The target is ribosome-binding factor A from Spirochaetota.

Target sequence: MPQSNVNPRKLRLAEAILHIVQSAIIFEVEHKDIHKTTFINRVEISDDKKYAKIFVVPGSSDIAKIENEIDALNKISGFFRKKIASEVKVRVVPELKFVFDAGYIKAESVLKTLNNLNNEDNPQ

Starting nanobody binder, numbered sequentially along its chain: DVQLVESGGGLVQPGGSLRLSCAASESISSIIALAWYRQGPGEQRELVAVILIGGLAPYADSVKGRFTISRDNAKNMVYLLMSNLRPEDTAVYYCNRLDGEPWGQGTQVTVSS

Here is the predicted structure of the unmutated complex.
């Protein structure tokens, strides 16, 4: 069994959750600790579909602001679950857990380093 | 300090179409969220559409199904394709990073019969 095969229903649900949550953050959420520039990189659905882990790439580099934002997102998870229920036909909407996407930030730092080296070469 | 310059505005009839362009002075490939805003006469500037680095494009309810935002990272361009235009779409349209500053001059769109 190739490991590249994923459950298409889980993949579609993960994509729907990502779209709904991202759109709501940009256009609907008004919370002092949640920034419109907050980016949802990926969503993972548990095998039993009871839980969805939502990986957040915050717009701030301030660790305290990041922690406050993740806490705020988790505290209003009910709002997001209501949005999902209204827009996706599922029997049970997964519980949501927002987490910081440390893997994405690491890759971004490497890209910034490479870009800085290219700029220092001073193309003639 | 990316500079963004809007163009493509004009006078169109209701139901018409128009494509706005936004040219960036630097690479936009690492910018997570680029957006179009608009400001009608005597109104506050409002967010219309966002294009994210991964291709997801959220829209304001007032333009869903009529407007399409896109980005071309190779050309450092952002576009807003507007169709089925209405008089209430009349505004100065601005391109920027989401929650970014400063603002350009914008491009005027006027929808009038």
């Amino acid at each position: 069994m190739p490991q590249s095969n994923v459950n298409p229903r889980k993949l579609r649900l993960a994509e729907a959750i990502l779209h709904i949550v991202q759109s709501a953050i940009i256009f609907e959420v008004e919370h002092k600790d949640i920034h419109k520039t907050t980016f949802i990189n990926r969503v993972e659905i548990s095998d039993d579909k009871k839980y969805a882990k939502i990986f957040v790439v915050p717009g701030s580099s301030d660790i305290a602001k990041i922690e406050n934002e993740i806490d705020a997102l988790n505290k209003i998870s009910g709002f997001f679950r209501k949005k999902i229920a209204s827009e996706v036909k599922v029997r049970v909407v997964p519980e949501l857990k927002f987490v910081f996407d440390a893997g994405y930030i690491k890759a971004e730092s490497v890209l910034k380093t490479l870009n800085n080296l290219n700029n220092e070469d001073n193309p003639q | 300090d990316v500079q963004l310059v809007e163009s493509g505005g004009g006078l169109v009839q209701p139901g018409g179409s128009l494509r706005l362009s936004c040219a960036a002075s630097e690479s936009i490939s690492s910018i997570i969220a680029l957006a179009w805003y608009r400001q009608g006469p005597g109104e506050q500037r409002e967010l219309v559409a966002v294009i994210l680095i991964g291709g997801l494009a959220p829209y304001a309810d007032s333009v869903k199904g009529r407007f399409t935002i896109s980005r071309d990272n190779a050309k450092n361009m952002v576009y807003l394709l507007m169709s089925n235009l209405r008089p209430e779409d009349t505004a100065v349209y601005y391109c920027n990073r989401l929650d970014g500053e400063p603002w350009g001059q914008g491009t005027q769109v006027t929808v009038s019969s």

All structures and binding changes here are computed predictions, not observations.

Problem 1. In the binder's CDR3, L98 rests against the target's loop residues K36 and T37, and D99 against K36. In which direction does predicted binding change with L98->M and D99->G together?

Solution. Sharply downward. M98 keeps only K36, and G99 makes no lasting contact. The hold on this loop probably loosens, though neither replacement can be blamed alone. The starting sequence remains the working design.

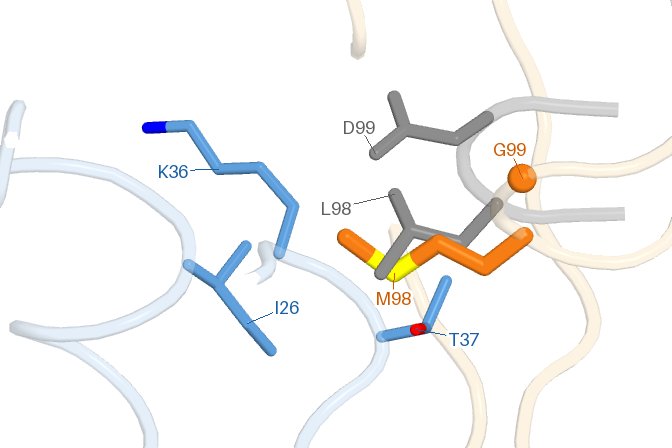
L98->M and D99->G near target I26, K36 and T37, with old side chains gray, new ones orange and target residues blue. In every panel, a dashed line is a polar contact in that particular model; a bond that most other predictions lack is treated as absent in the text.

Problem 2. Binder L98 lies against target K36 and T37. Is the L98->W variant predicted to retain less affinity than the working design?

Solution. Yes, far less, and it is discarded. The variant cannot be placed reliably on the target, so its contacts are unknown. Tryptophan may be too bulky here.

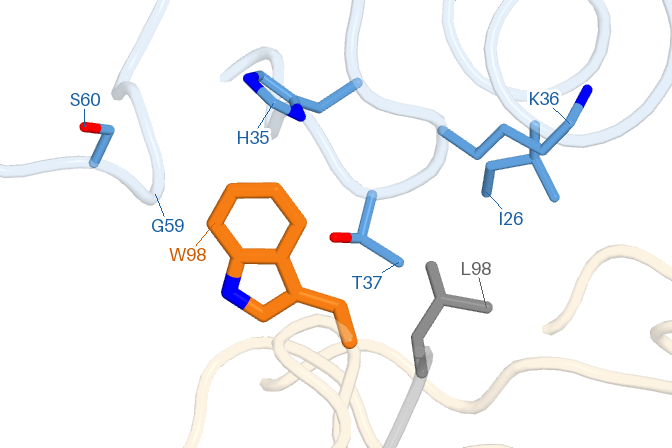
L98->W with target I26, H35, K36 and T37.

Problem 3. In the binder's CDR2, P58 meets the target's helix at S23, I26 and F27. Would P58->F strengthen the modelled grip?

Solution. Yes, it strengthens, and this becomes the working design. F58 gives up F27 but spans H19, Q22, S23 and I26, while binder L56 loses its packing with H19 and Q22. The broad aromatic ring probably covers this helix face better than proline and leucine did together.

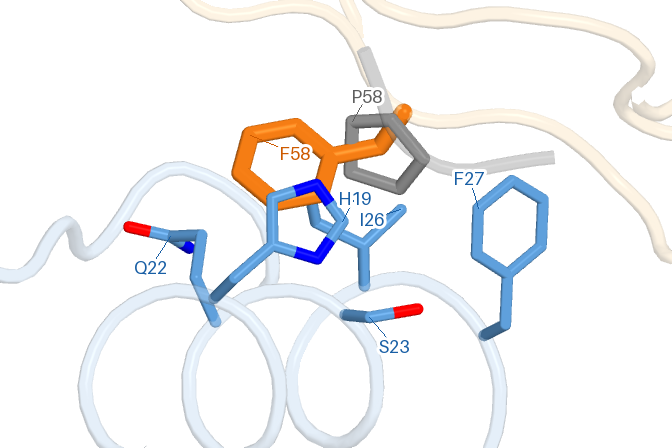
P58->F with target H19, Q22, S23, I26 and F27.

Problem 4. Binder L98 now contacts only target K36. Is it true that L98->H leaves predicted binding unaffected?

Solution. No, it drops steeply, so leucine stays. H98 hydrogen-bonds to the target backbone at K36, T37 and T38 and touches F39, but the binder shifts and its D99 loses K36. The new bonds may come at the expense of the overall fit.

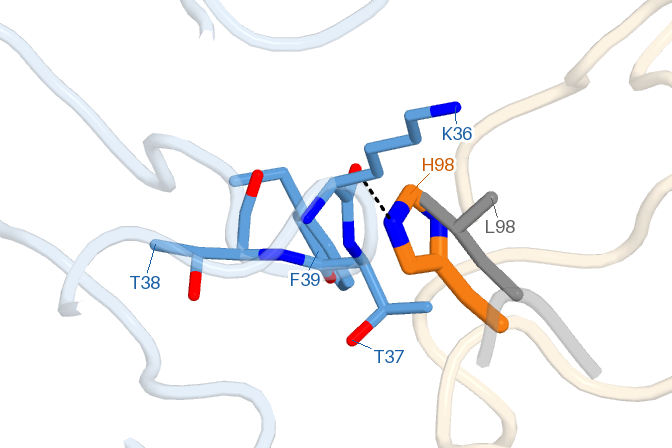
L98->H with target K36, T37, T38 and F39, the old binder overlaid on the new pose.

Problem 5. Binder L56, in CDR2, only grazes L18 on the target's helix. Which way does computed binding move with L56->I?

Solution. Downward, and the replacement is dropped. I56 grazes target H19 instead. Such faint contacts explain little, though isoleucine's branch near the backbone might suit the binder loop less well.

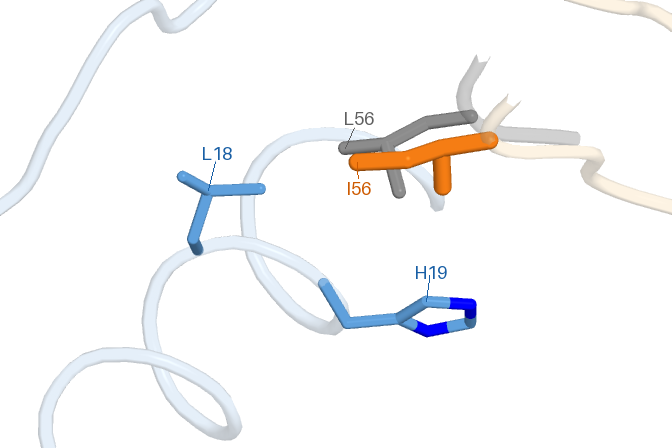
L56->I with target L18 and H19.

Problem 6. Binder Y59, in CDR2, brushes target F27. For Y59->R, what is the direction of any predicted change in binding?

Solution. Strongly downward, so tyrosine stays. R59 brushes F27 just as lightly, leaving the loss unexplained by contacts. A positive charge may be unwelcome on this rather basic target.

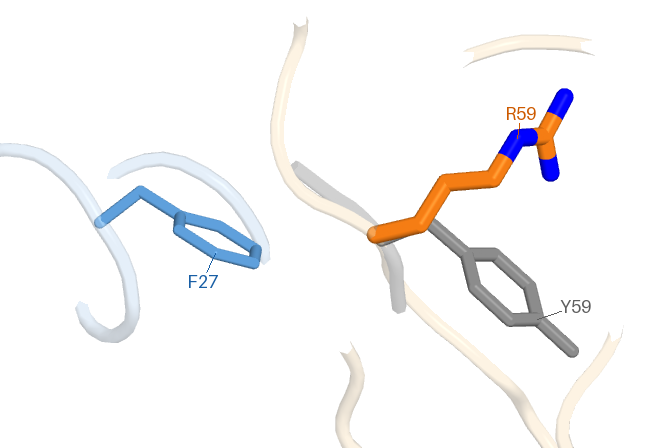
Y59->R with target F27.

Problem 7. Binder L98 sits against target K36. Does L98->E leave less predicted affinity than the working design has?

Solution. Yes, much less, and it is not kept. E98 contacts K36 and T37 and hydrogen-bonds to the T37 backbone, while binder D99 loses K36. No salt bridge with the lysine appears, so the carboxylate may shed water for too little return.

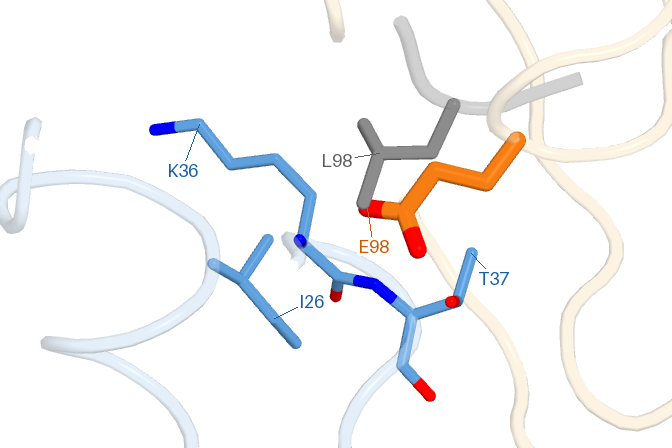
L98->E with target I26, K36 and T37.

Problem 8. Binder Y59 has only its light touch on target F27. Would Y59->K be expected to tighten the grip?

Solution. No, the expected grip is far weaker, and the working design stands. K59 keeps the same marginal contact. The resemblance to arginine suggests that a long, positive side chain is the difficulty.

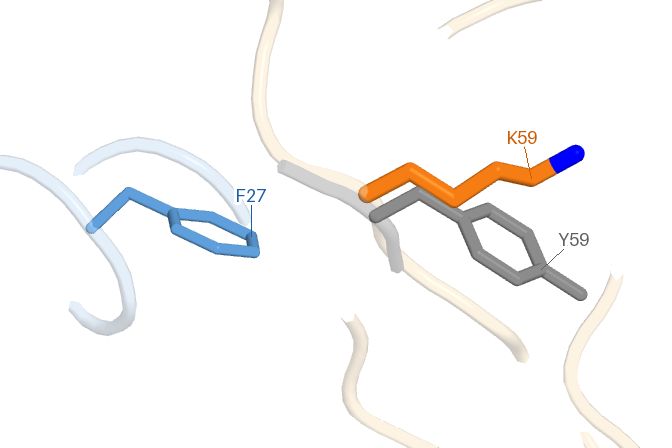
Y59->K with target F27.

Problem 9. Binder A33, in CDR1, has no consistent contact with the target. Is modelled binding unaffected by A33->Q?

Solution. No, it rises, and Q33 joins the working design. Glutamine rests against target T37 and hydrogen-bonds to its backbone. The longer side chain apparently bridges a gap that alanine leaves open.

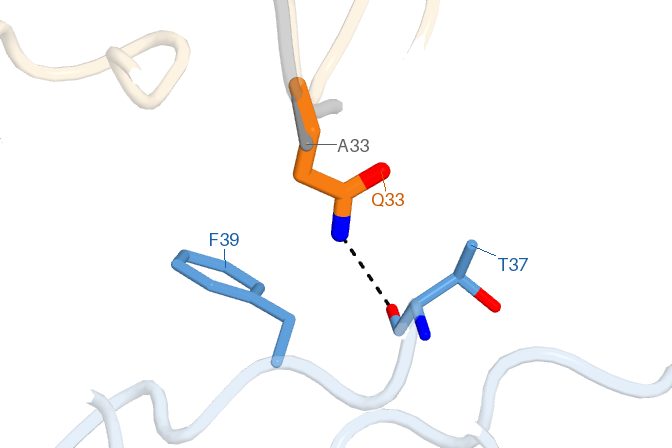
A33->Q with target T37 and F39.

Problem 10. Binder F58 covers target H19, Q22, S23 and I26. In which direction does F58->Q move predicted binding?

Solution. Far downward, so phenylalanine stays. Q58 still meets Q22, S23 and I26 and hydrogen-bonds to H19, but the backbone of binder A57 loses its own bond to H19. A flexible amide seems a poor substitute for a flat, nonpolar ring.

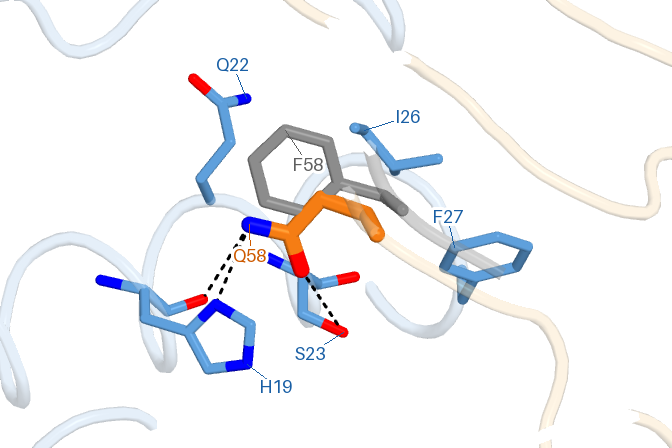
F58->Q with target H19, Q22, S23, I26 and F27.

Problem 11. Binder D99 leans on target K36. What change in binding, if any, is computed for D99->E?

Solution. Essentially none, and D99 is retained. E99 keeps K36 and also reaches T37. The charge is conserved, and the extra reach appears to be worth little.

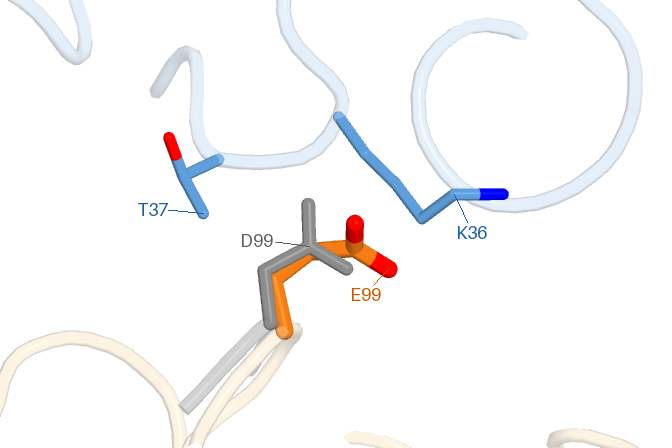
D99->E with target K36 and T37.

Problem 12. Binder Q33 touches target T37 and hydrogen-bonds to its backbone. Does the Q33->M variant retain less predicted affinity?

Solution. No, it retains about the same, and Q33 stays. M33 lacks the hydrogen bond but nestles against T37 and F39. Nonpolar contact plausibly compensates, so filling this space may matter as much as bonding within it.

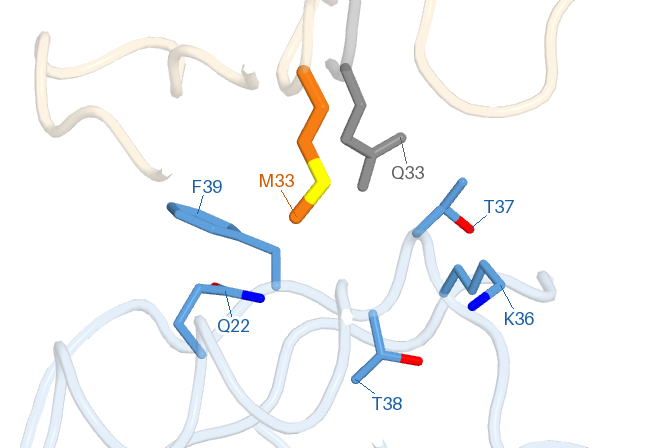
Q33->M with target Q22, K36, T37, T38 and F39.

Problem 13. Binder Y59 skims target F27, and L98 again contacts both K36 and T37. Would Y59->G with L98->F strengthen predicted binding?

Solution. No, it weakens, and neither is kept. G59 remains marginal to F27. F98 adds target I26, but binder D99 loses K36. Glycine may loosen CDR2 or the ring may crowd CDR3; this round cannot separate them.

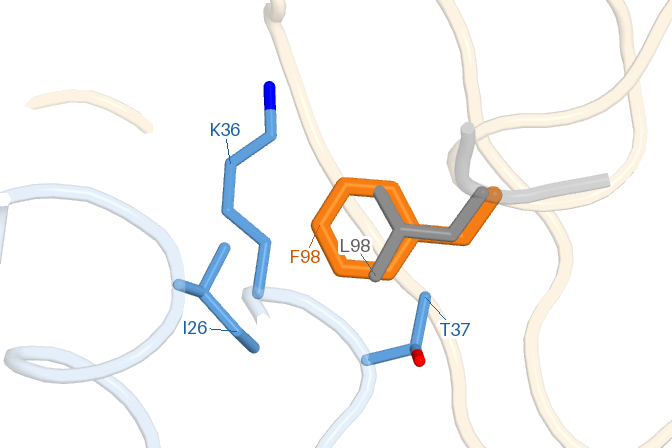
L98->F with target I26, K36 and T37.

Problem 14. In CDR2, binder L52 contacts target Q22 and the strand residue F39, while G54 has no stable partner. Do L52->T and G54->N together leave computed binding unaffected?

Solution. No, it rises, and both enter the working design. T52 keeps F39 but releases Q22, and N54 hydrogen-bonds to N41 on the target's strand. Binder I53 gains contact with F39 and I32 with target Y104, while D99 loses K36. The smaller threonine and new amide may seat the binder better on the strand, but their shares are unknown.

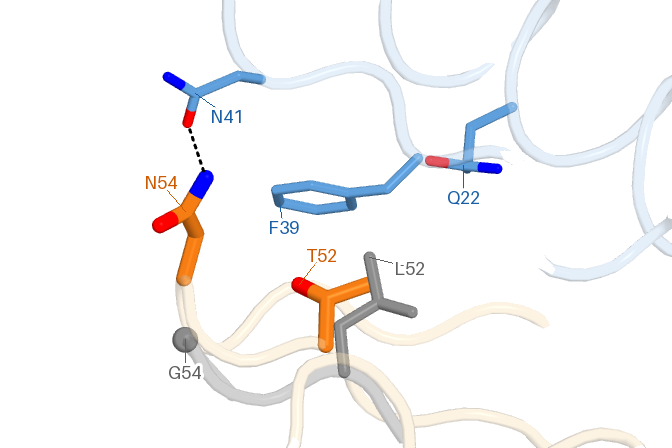
L52->T and G54->N with target Q22, F39 and N41.

Problem 15. Binder L98 rests on target K36 and T37. Which way does predicted binding move with L98->H in the present working design?

Solution. It stays about flat, and leucine remains. H98 keeps K36 and T37 and adds I26, without the shift or backbone bonds of round 4. The replacements adopted since then may steady the pose, a reminder that a residue's effect depends on its surroundings.

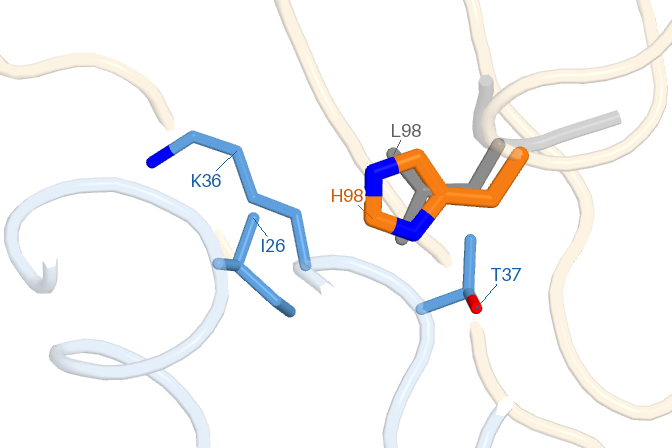
L98->H with target I26, K36 and T37.

Problem 16. Binder Y59 still lies at the fringe of target F27. Is any change in binding predicted for Y59->V?

Solution. No appreciable change, so Y59 stays. V59 has the same faint contact. The ring seems dispensable here, which fits charge as the problem with arginine and lysine, although those were tried in an earlier working design.

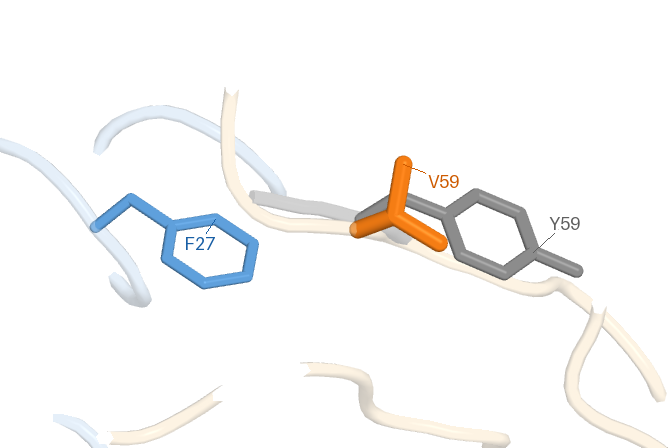
Y59->V with target F27.

Problem 17. Binder L56 just reaches target L18. Does L56->F leave the binder with less modelled affinity?

Solution. No, it holds about the same, and L56 is kept. F56 makes fuller contact with L18, yet this hydrophobic pairing seems to add little, perhaps because it is peripheral.

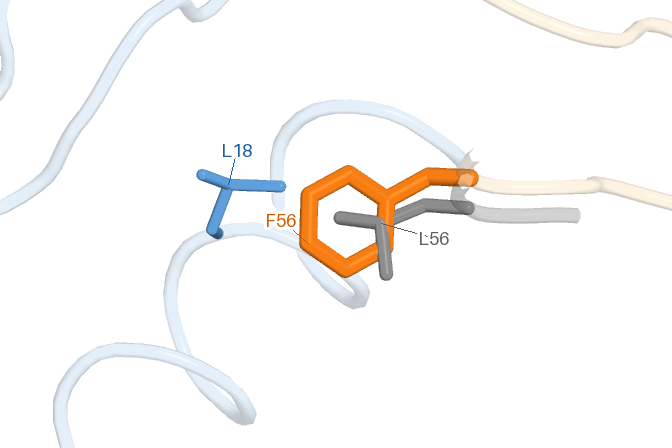
L56->F with target L18.

Problem 18. The backbone of binder A57 hydrogen-bonds to target H19, and F58 spans H19, Q22, S23 and I26. Would A57->H with F58->W improve the predicted grip?

Solution. No, it weakens greatly, and both are dropped. W58 keeps those partners and hydrogen-bonds to H19, including its backbone, but H57 loses its bond and merely brushes H19. Adjacent larger residues may strain the loop, though either could be responsible.

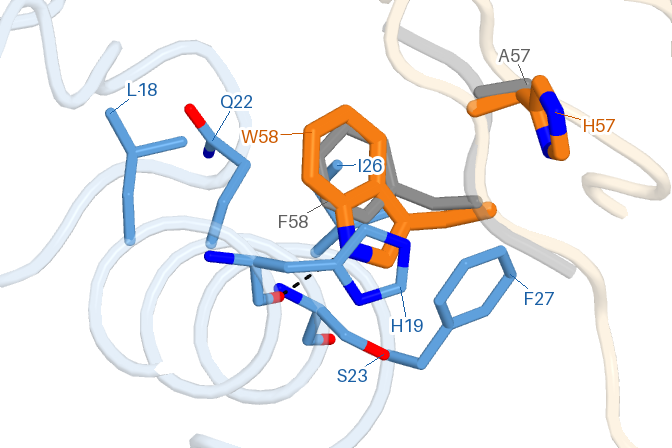
F58->W and A57->H with target L18, H19, Q22, S23, I26 and F27.

Problem 19. Binder Y59 grazes target F27, and L98 lies against K36 and T37. Is predicted binding unaffected by Y59->F with L98->R?

Solution. Yes, essentially unaffected, and the working design is unchanged. F59 still grazes F27. R98 hydrogen-bonds to the K36 backbone and touches T37, which binder D99 now also reaches. These contacts may offset leucine's, although opposing effects of the two replacements could also cancel.

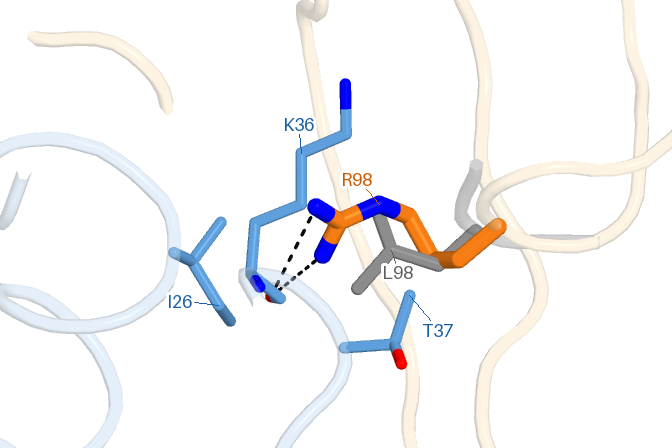
L98->R with target I26, K36 and T37.

The best design comes from round 14 and carries A33->Q, L52->T, G54->N and P58->F. It is predicted to bind far better than the start, with a confidently modelled interface.

Final sequence: DVQLVESGGGLVQPGGSLRLSCAASESISSIIQLAWYRQGPGEQRELVAVITINGLAFYADSVKGRFTISRDNAKNMVYLLMSNLRPEDTAVYYCNRLDGEPWGQGTQVTVSS

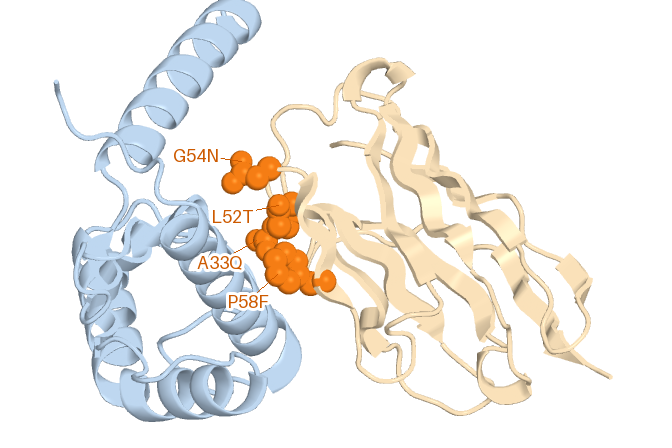
The final complex, with the target pale blue, the binder pale orange and side chains that differ from the start as orange spheres.

On the target's helix, the predictions favor nonpolar cover. Binder F58 lies across H19, Q22, S23 and I26, beside an A57 backbone bond to H19. Binder V50 meets I26, and framework L47 and A60 meet F27, though these binder positions go untested.

On the target's strand, the predictions favor T52 and N54 as a pair. Binder I32, T52 and I53 gather around F39, while the N54 amide bonds to N41. At the target's K36 and T37 loop, they favor glutamine or methionine at binder position 33 and leucine at 98, where histidine and arginine (the latter with F59) break even only in the final background.

The predictions disfavor arginine or lysine at binder position 59, isoleucine at 56, glutamine at 58, H57 combined with W58, M98 with G99, G59 with F98, and, in the early designs, tryptophan, glutamate or histidine at 98. Added hydrogen bonds are no guarantee of better predicted binding, especially when they displace the pose or an existing backbone bond.